Side-chain replacements in a minibinder against Otolin-1

The target is Otolin-1, with the sequence: MAIYSWIRTPTVSISGVKGKVGPTGKLGQRGDRGPGGKRGPGGESGDGGLPVCRCGSLVPKAAFSVGITSSYPAEKEPIKFNKVLFNEGGHYNPETGKFICAYPGIYYFSYDITLANKHLAIGLVQNGQYRIKTFDANTGNHDVASGSLVMFLNPEDEVWLEIFFKDQNGLFADAGWSDSLFSGFLIYADTNYLDSLAEDYA

The starting binder has the sequence: MSAFEKSEKMGKRMAKEIKRQGIEMTPIQFIEALGNAGMYELAYKEAKMLKADYEKEGYEEQAKEAQEVVEKYKKKIEAQQ

Co-folded model of the target and the binder:
């Protein structure tokens, strides 16, 4: 069965249903630009990009999927996932363990962490604030602790995984077992940002 | 577990989270998010099913849009080989 069929669709035109624009949050509008400032009209319109709201042609890309090759990372600091499987745009920094938001919008983050020998107290952190905390007891097998969240990010927001209790850092990995995964990607750019792009190409 | 099976689990998990949080998006936007995440085979397969569903329902313009996404990810899969 198709996975896309699980998704709630808007009432706008895509599936042959005509509808009004759905309710936007009160932050969906940018407000005024400074005097004399303009939306970036400097580019030529001849790049062949599609000017319509087919967002794949004009929408910035940000995506990463990273693994880790060593067990038992230190507590209370960003976990450094050093095995880069995918890092579109380079927004994940393996040296700091942080994803840095370049484009405002709605992002999906997920983690699947293999644990062994110890319990695992792991959380997803945005700008130093825990958005999710998961605690998983070690049952003596290679268990998997999982979490996910869709959240809005502003430019320069930082997102990472962190162990939040001492000695409960039971993340397991080695050269032959590196299935622990931290992933994130832009789902949909902020509507004010998209509106600015559309004005430049209208 | 194969790379495709891992992608399928991730895609289902993402769709469940989107649904749980009440986020609206089009089928094309969801498929493009899969592709943005590097899951090209999954994006390709989902786009083919979407095209077939639009054809079955008589939505010819939407089926053409879905076909464009099919071709896009077919090329990305080939570029990986």
């Amino acid at each position: 069965m198709a996975i896309y069929s699980w998704i709630r669709t808007p009432t706008v035109s895509i599936s042959g249903v005509k509808g009004k624009v759905g309710p936007t949050g009160k932050l969906g509008q940018r407000g005024d630009r400074g005097p004399g400032g303009k939306r970036g009209p400097g580019g030529e319109s001849g790049d062949g990009g599609l000017p319509v709201c087919r967002c794949g042609s004009l929408v910035p890309k940000a995506a990463f999927s990273v693994g880790i090759t060593s067990s038992y990372p230190a507590e209370k600091e960003p976990i450094k996932f050093n095995k880069v499987l995918f890092n579109e745009g380079g927004h994940y920094n393996p040296e700091t363990g942080k994803f840095i938001c370049a484009y405002p919008g709605i992002y999906y983050f997920s983690y699947d962490i293999t644990l062994a020998n110890k319990h695992l107290a792991i959380g997803l952190v945005q700008n130093g604030q825990y958005r999710i905390k998961t605690f998983d007891a070690n049952t003596g097998n290679h268990d998997v602790a999982s979490g996910s969240l869709v959240m809005f990010l502003n430019p320069e927001d930082e997102v990472w995984l962190e162990i939040f209790f001492k000695d409960q850092n039971g993340l397991f990995a080695d050269a032959g077992w590196s299935d622990s995964l931290f992933s994130g990607f832009l789902i949909y750019a902020d509507t004010n940002y998209l509106d600015s792009l559309a004005e430049d190409y209208a | 577990m194969s790379a495709f099976e891992k992608s399928e689990k991730m895609g289902k998990r993402m769709a469940k989270e989107i649904k749980r949080q009440g986020i609206e998006m089009t089928p094309i936007q969801f498929i493009e998010a899969l592709g943005n995440a590097g899951m090209y085979e999954l994006a390709y397969k989902e786009a083919k099913m979407l095209k077939a569903d639009y054809e079955k329902e008589g939505y010819e313009e939407q089926a053409k849009e879905a076909q464009e996404v099919v071709e896009k990810y077919k090329k990305k899969i080939e570029a990986q080989q």

All structures and outcomes here come from computed predictions, not from measurements.

The first variant puts valine in place of the binder's Ala33. In this model, it appears to bind no better or worse than the parent sequence, meaning the best design so far. Alanine, in helix 2, only grazes target Phe185, whereas valine rests against both Phe185 and Ile187. The binder also shifts, gaining a hydrogen bond to target Ser110 but losing those to Gly147, Ser148 and Val150, which may offset the added hydrophobic contact. The replacement is not kept.

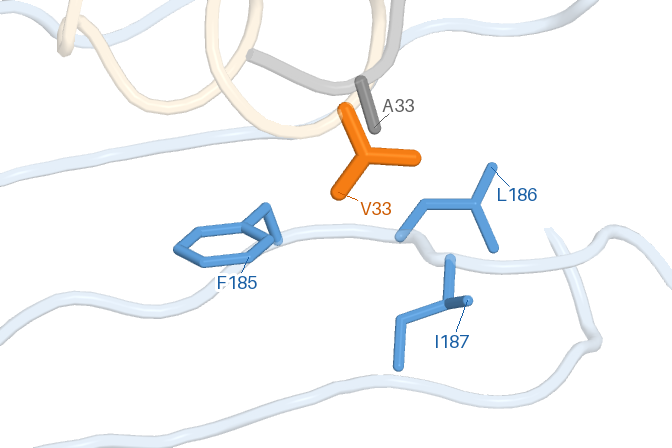
Valine in place of Ala33 near target Phe185, Leu186 and Ile187, with the old side chain gray, the new one orange and target residues blue. In every panel, a dashed line is a polar contact in that particular model; only those that persist from model to model count as bonds in the text.

With alanine in place of Lys6, glutamate in place of Arg20 and leucine in place of Asp53, the binder is predicted to underperform the parent sequence. Lys6 and Arg20, in helix 1, have little contact with the target, but Asp53 in helix 3 hydrogen-bonds to target Tyr4, which a leucine side chain cannot do. That loss is only a possible cause, since the variant cannot be placed reliably on the target.

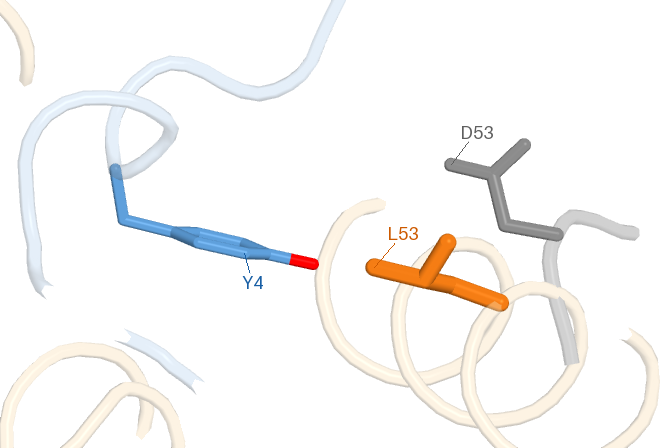
Leucine in place of Asp53, with target Tyr4.

Predicted affinity with arginine in place of Gln21, glutamine in place of Glu46 and leucine in place of Gln62 turns out far lower. No dependable bound structure emerges. In the parent sequence, Gln21 hydrogen-bonds to the backbone of target Val150, and Glu46 to that of target Ile3 and Tyr4, while Gln62 makes no lasting contact. A carboxylate suits the exposed amides at the start of a helix, so neutralizing Glu46 may be costly, but its effect is not isolated.

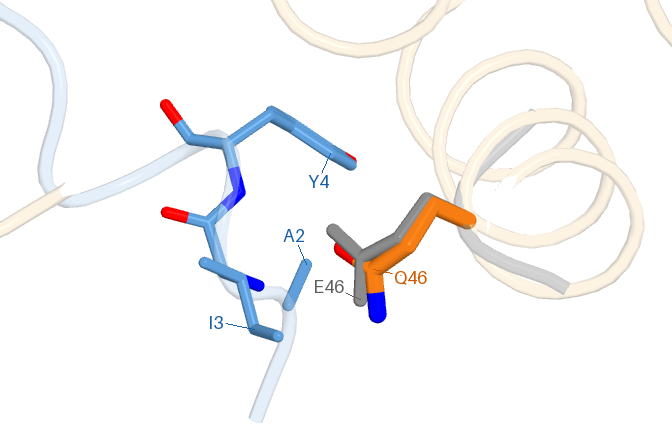
Glutamine in place of Glu46, overlaid on the earlier pose beside target Ala2, Ile3 and Tyr4.

For this binder, combining glutamate in place of Gln29, valine in place of Ala33 and lysine in place of Gln62 is predicted to help binding. Gln29 in helix 2 hardly reaches target Tyr188, whereas glutamate, a good hydrogen-bond acceptor, lies against it and bonds to it. The binder shifts, and its loop residues Ile23 and Glu24 engage the same tyrosine. Val33 only brushes target Leu186 and Ile187, and the binder's Lys62 has no stable partner. Since valine alone changes little, the contacts around Tyr188 are a plausible explanation. This variant becomes the parent sequence.

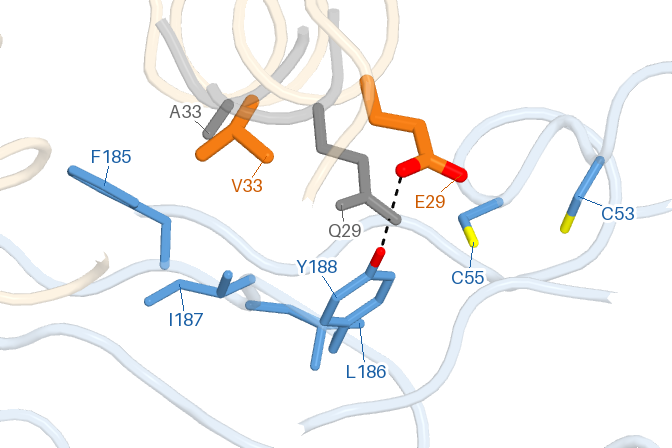
Glutamate in place of Gln29 and valine in place of Ala33, with target Phe185 through Tyr188.

Against the target, the variant with only arginine in place of Gln21 is predicted to perform far worse than the parent sequence. Gln21, at the end of helix 1, sits against target Val150, and with arginine the binder has no reliable placement. A longer, charged side chain may fit poorly beside that nonpolar residue, which could also contribute to the earlier loss involving Arg21.

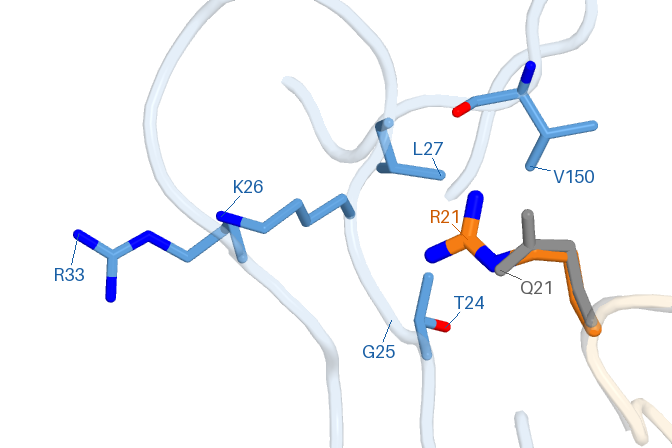
Arginine in place of Gln21, overlaid on the earlier pose with target residues including Lys26, Arg33 and Val150.

Judged against the parent sequence, valine in place of Leu42, glycine in place of Asp53 and histidine in place of Glu65 together confer greatly diminished predicted binding. The bound arrangement becomes uncertain. In helix 3, shortening Leu42 may loosen its contact with target Ile3, while glycine removes the side chain that bonds to target Tyr4 and tends to destabilize helices. The binder's Glu65 has no regular contact to lose.

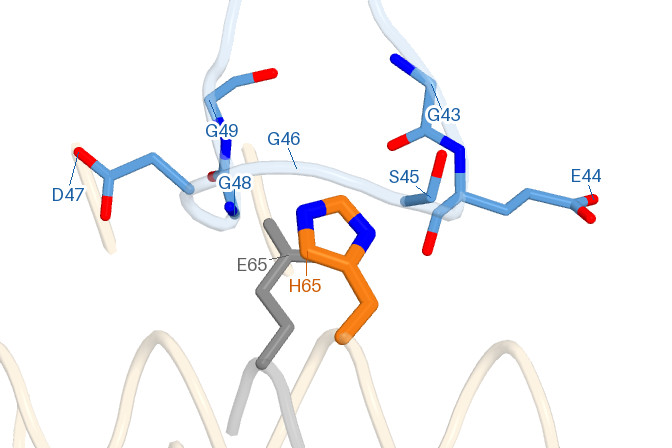
Histidine in place of Glu65, with target Gly43 through Gly49.

In this model, arginine in place of Lys6 with alanine in place of Pro27 appears to leave the binder better at binding the target. Lys6 by now forms a salt bridge with target Asp179, whereas arginine only skims Asp179 and Leu181. At the start of helix 2, alanine touches target Tyr4 just as proline does. These contacts do not explain the gain. Both replacements are carried forward.

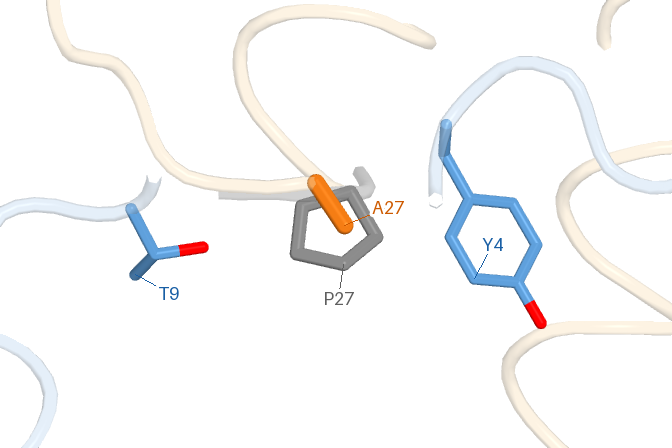
Alanine in place of Pro27, with target Tyr4 and Thr9.

With glutamine in place of Asn36, the binder is predicted to fall far short of the parent sequence. Asn36 in helix 2 lies against target Lys61; glutamine gives this up for glancing contact with target Ala63 and Phe86, although the binder's Val33 gains contact with target Phe185. Both side chains are amides, so the extra length is the likely problem.

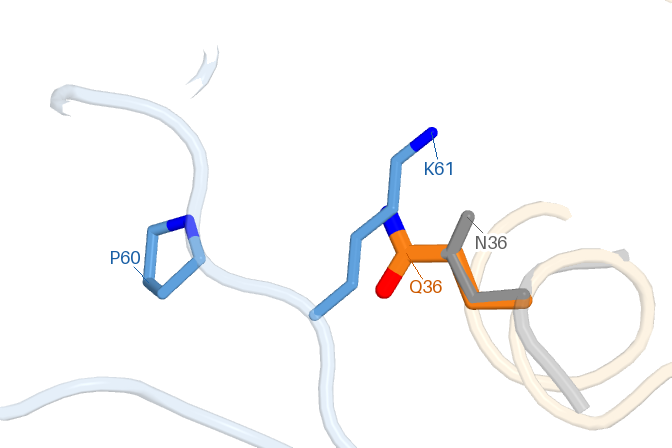
Glutamine in place of Asn36, with target Pro60 and Lys61.

Computed affinity with phenylalanine in place of Lys12 and leucine in place of Glu24 turns out much lower. Phenylalanine keeps the lysine's contacts with target Ile3 and Trp6. Glu24 lies along target Arg8, Thr9 and Pro10 and bonds through its backbone to target Tyr188, but leucine retains only Arg8. The binder shifts, and its Ala15 leaves target Trp6. A less well anchored loop may be responsible, though neither replacement is tested alone.

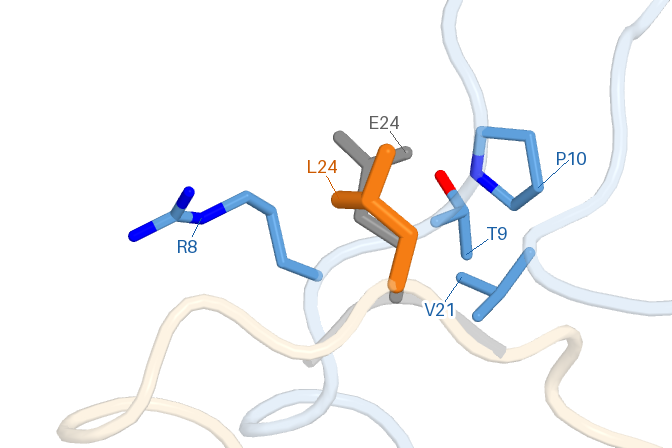
Leucine in place of Glu24, with target Arg8, Thr9, Pro10 and Val21.

For this binder, arginine in place of Lys9, arginine in place of Glu24 and phenylalanine in place of Met25 are together expected to hinder binding severely. The model finds no trustworthy placement. Lys9 makes only slight contact with target Asp112, but the binder's Met25 nestles against target Ile7 and Tyr188 and pairs its backbone with that of Arg8. A rigid ring may not fit where flexible methionine does, and Arg24 would put positive charge beside target Arg8.

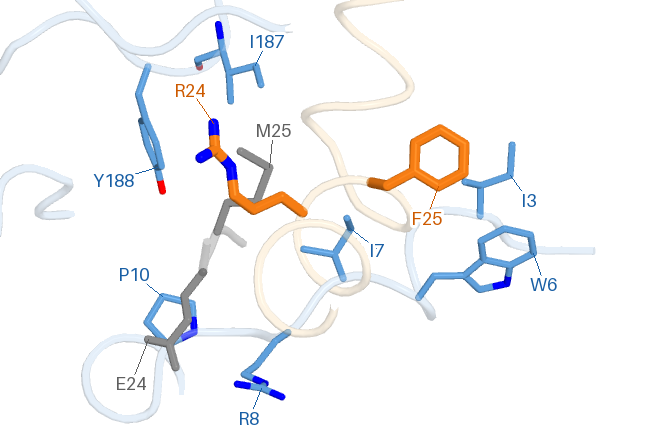
Phenylalanine in place of Met25 and arginine in place of Glu24, overlaid on the earlier pose with target residues including Ile7, Arg8 and Tyr188.

The variant with methionine in place of Ile23 and glutamine in place of Glu24 is modelled as performing far worse against the target than the parent sequence. Both original residues engage target Tyr188, and the variant has no well-defined binding position. Isoleucine's branched shape, glutamate's charge or both may matter, so even conservative replacements can be disruptive in this loop.

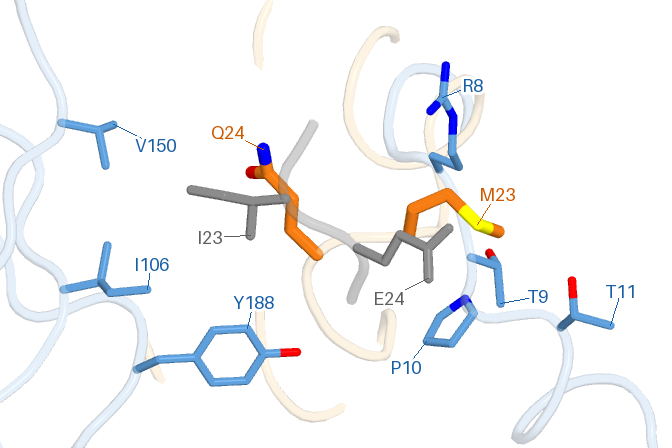
Glutamine in place of Glu24 and methionine in place of Ile23, overlaid on the earlier pose with target residues including Arg8, Val150 and Tyr188.

Judged against the parent sequence, tyrosine in place of Ala37 with isoleucine in place of Leu42 confers much weaker predicted binding. Ala37 in helix 2 sits against target Phe185, where a large ring may lack room, and isoleucine could alter the binder's fit against target Ile3. Without a reliable bound structure, both ideas remain tentative.

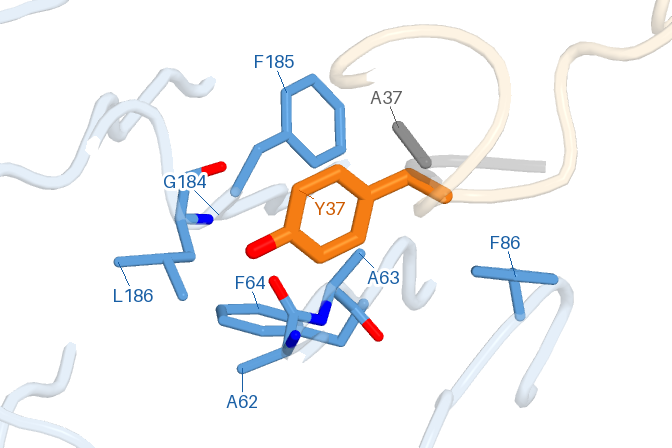
Tyrosine in place of Ala37, overlaid on the earlier pose with target residues including Ala63, Phe86 and Phe185.

In this model, alanine in place of Gly11 appears to make the binder better at binding the target. Glycine scarcely meets target Ile3, whereas the added methyl group settles against it. The binder shifts, bringing its Arg6 onto target Leu85 and moving its Met10 from target Phe185 to Ser65 and Phe86, while its Lys12 and Ala15 leave target Trp6. Alanine probably fills a small hydrophobic gap and may also steady helix 1. It joins the parent sequence.

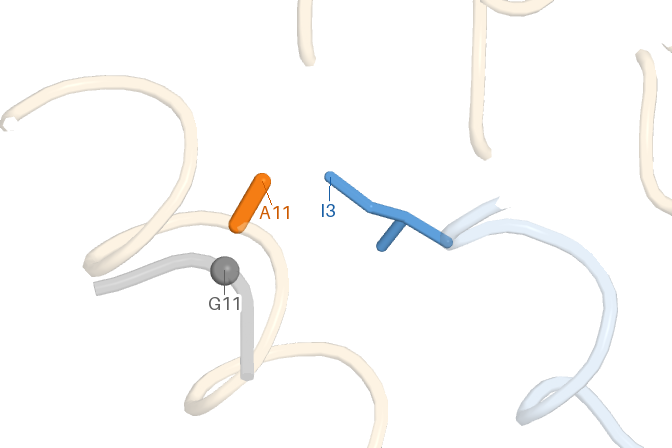
Alanine in place of Gly11, with target Ile3.

With arginine in place of Met14, the binder is predicted to underperform the parent sequence by a wide margin. Met14 in helix 1 lies on the aromatic rings of target Tyr108 and Phe185, and arginine leaves no credible bound arrangement. Burying a charge on this largely nonpolar surface is probably too costly.

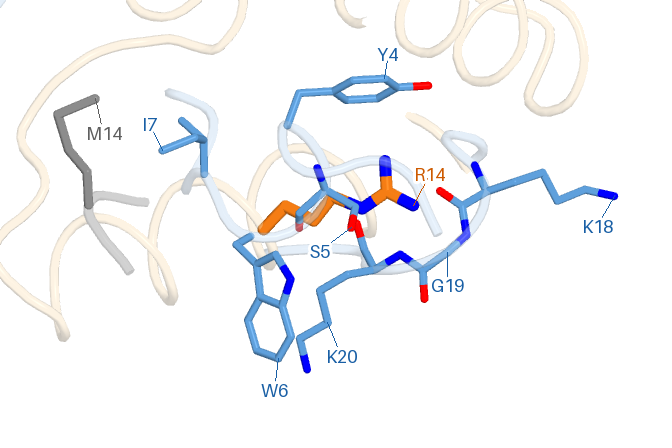
Arginine in place of Met14, overlaid on the earlier pose with target residues including Tyr4, Trp6 and Ile7.

Predicted affinity with valine in place of Lys12 and tryptophan in place of Glu24 turns out lower. Valine preserves contact with target Ile3, while tryptophan leans on target Arg8 and Pro10 without the backbone bond to Tyr188. The binder moves, so its Arg6 leaves target Leu85 and its Met10 returns from target Ser65 and Phe86 to Phe185. The new loop contacts apparently fail to compensate, and valine's low helix propensity may add to the cost.

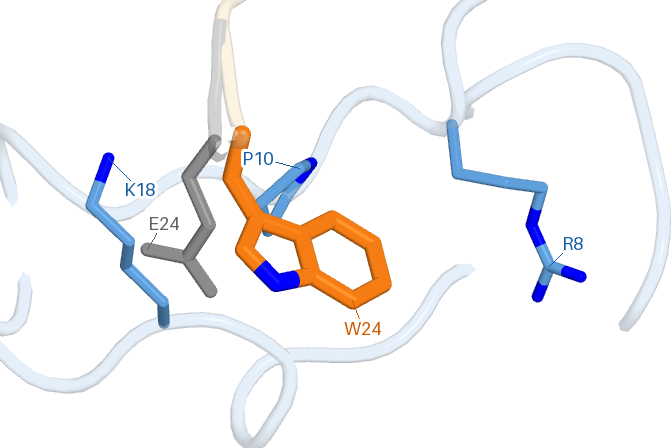
Tryptophan in place of Glu24, with the old binder overlaid on the new pose beside target Arg8, Pro10 and Lys18.

For this binder, serine in place of Ala15 is predicted to hinder binding greatly. Alanine in helix 1 touches target Ile7, whereas serine meets target Trp6. The shifted binder gains contact with target Val150 and a salt bridge to Arg8, but its Arg6 and Met10 lose their hold on target Leu85, Ser65 and Phe86. A polar hydroxyl seems poorly suited to the surface of target Ile7.

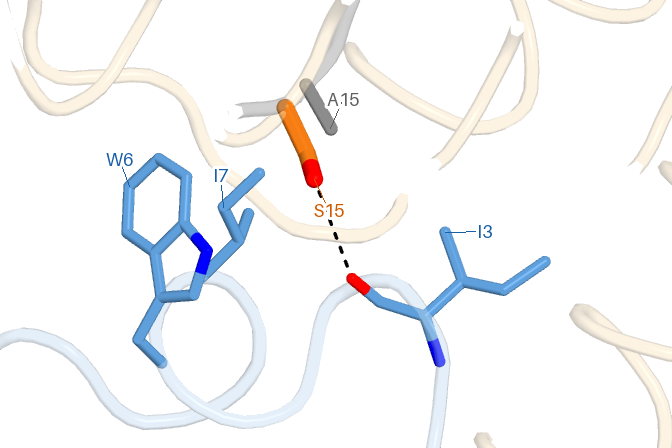
Serine in place of Ala15, with target Ile3, Trp6 and Ile7.

The best design overall carries Arg6, Ala11, Ala27, Glu29, Val33 and Lys62. It is predicted to bind far better than the starting binder, with a confidently modelled interface.

Its sequence is: MSAFERSEKMAKRMAKEIKRQGIEMTAIEFIEVLGNAGMYELAYKEAKMLKADYEKEGYEEKAKEAQEVVEKYKKKIEAQQ

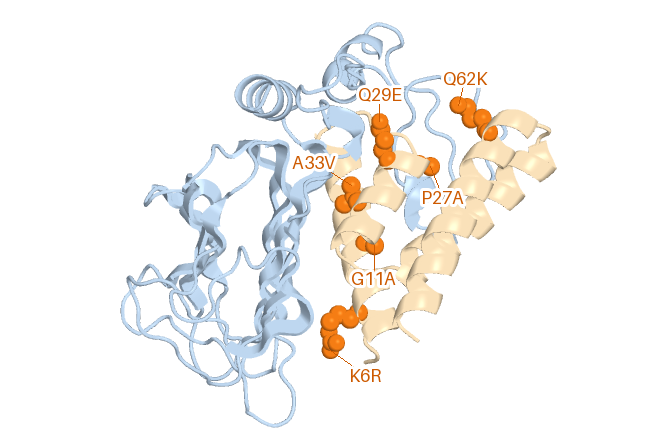
The final complex, with the target pale blue, the binder pale orange and side chains that differ from the start as orange spheres.

The predictions favor a binder that fits closely against two largely hydrophobic parts of the target: the helix and adjoining loop bearing Ile3, Tyr4 and Ile7, and the strands bearing Tyr108, Phe185, Ile187 and Tyr188. Single replacements give the clearest guidance for the binder. They favor small, nonpolar alanine at positions 11 and 15, methionine over arginine at 14, glutamine over arginine at 21, and the shorter amide, asparagine, at 36.

Less directly, contacts and combined replacements favor a hydrogen-bond acceptor at binder position 29 for target Tyr188, and compact nonpolar side chains at 33 and 37 over target Phe185. They also favor keeping the binder's Leu42, Glu46 and Asp53 around target Ile3 and Tyr4, along with its loop of Ile23, Glu24 and Met25. Every variant that alters that loop fares worse, though none isolates one residue. The predictions argue against putting charge or polarity on the hydrophobic contacts, and against adding bulk where a short side chain already fits.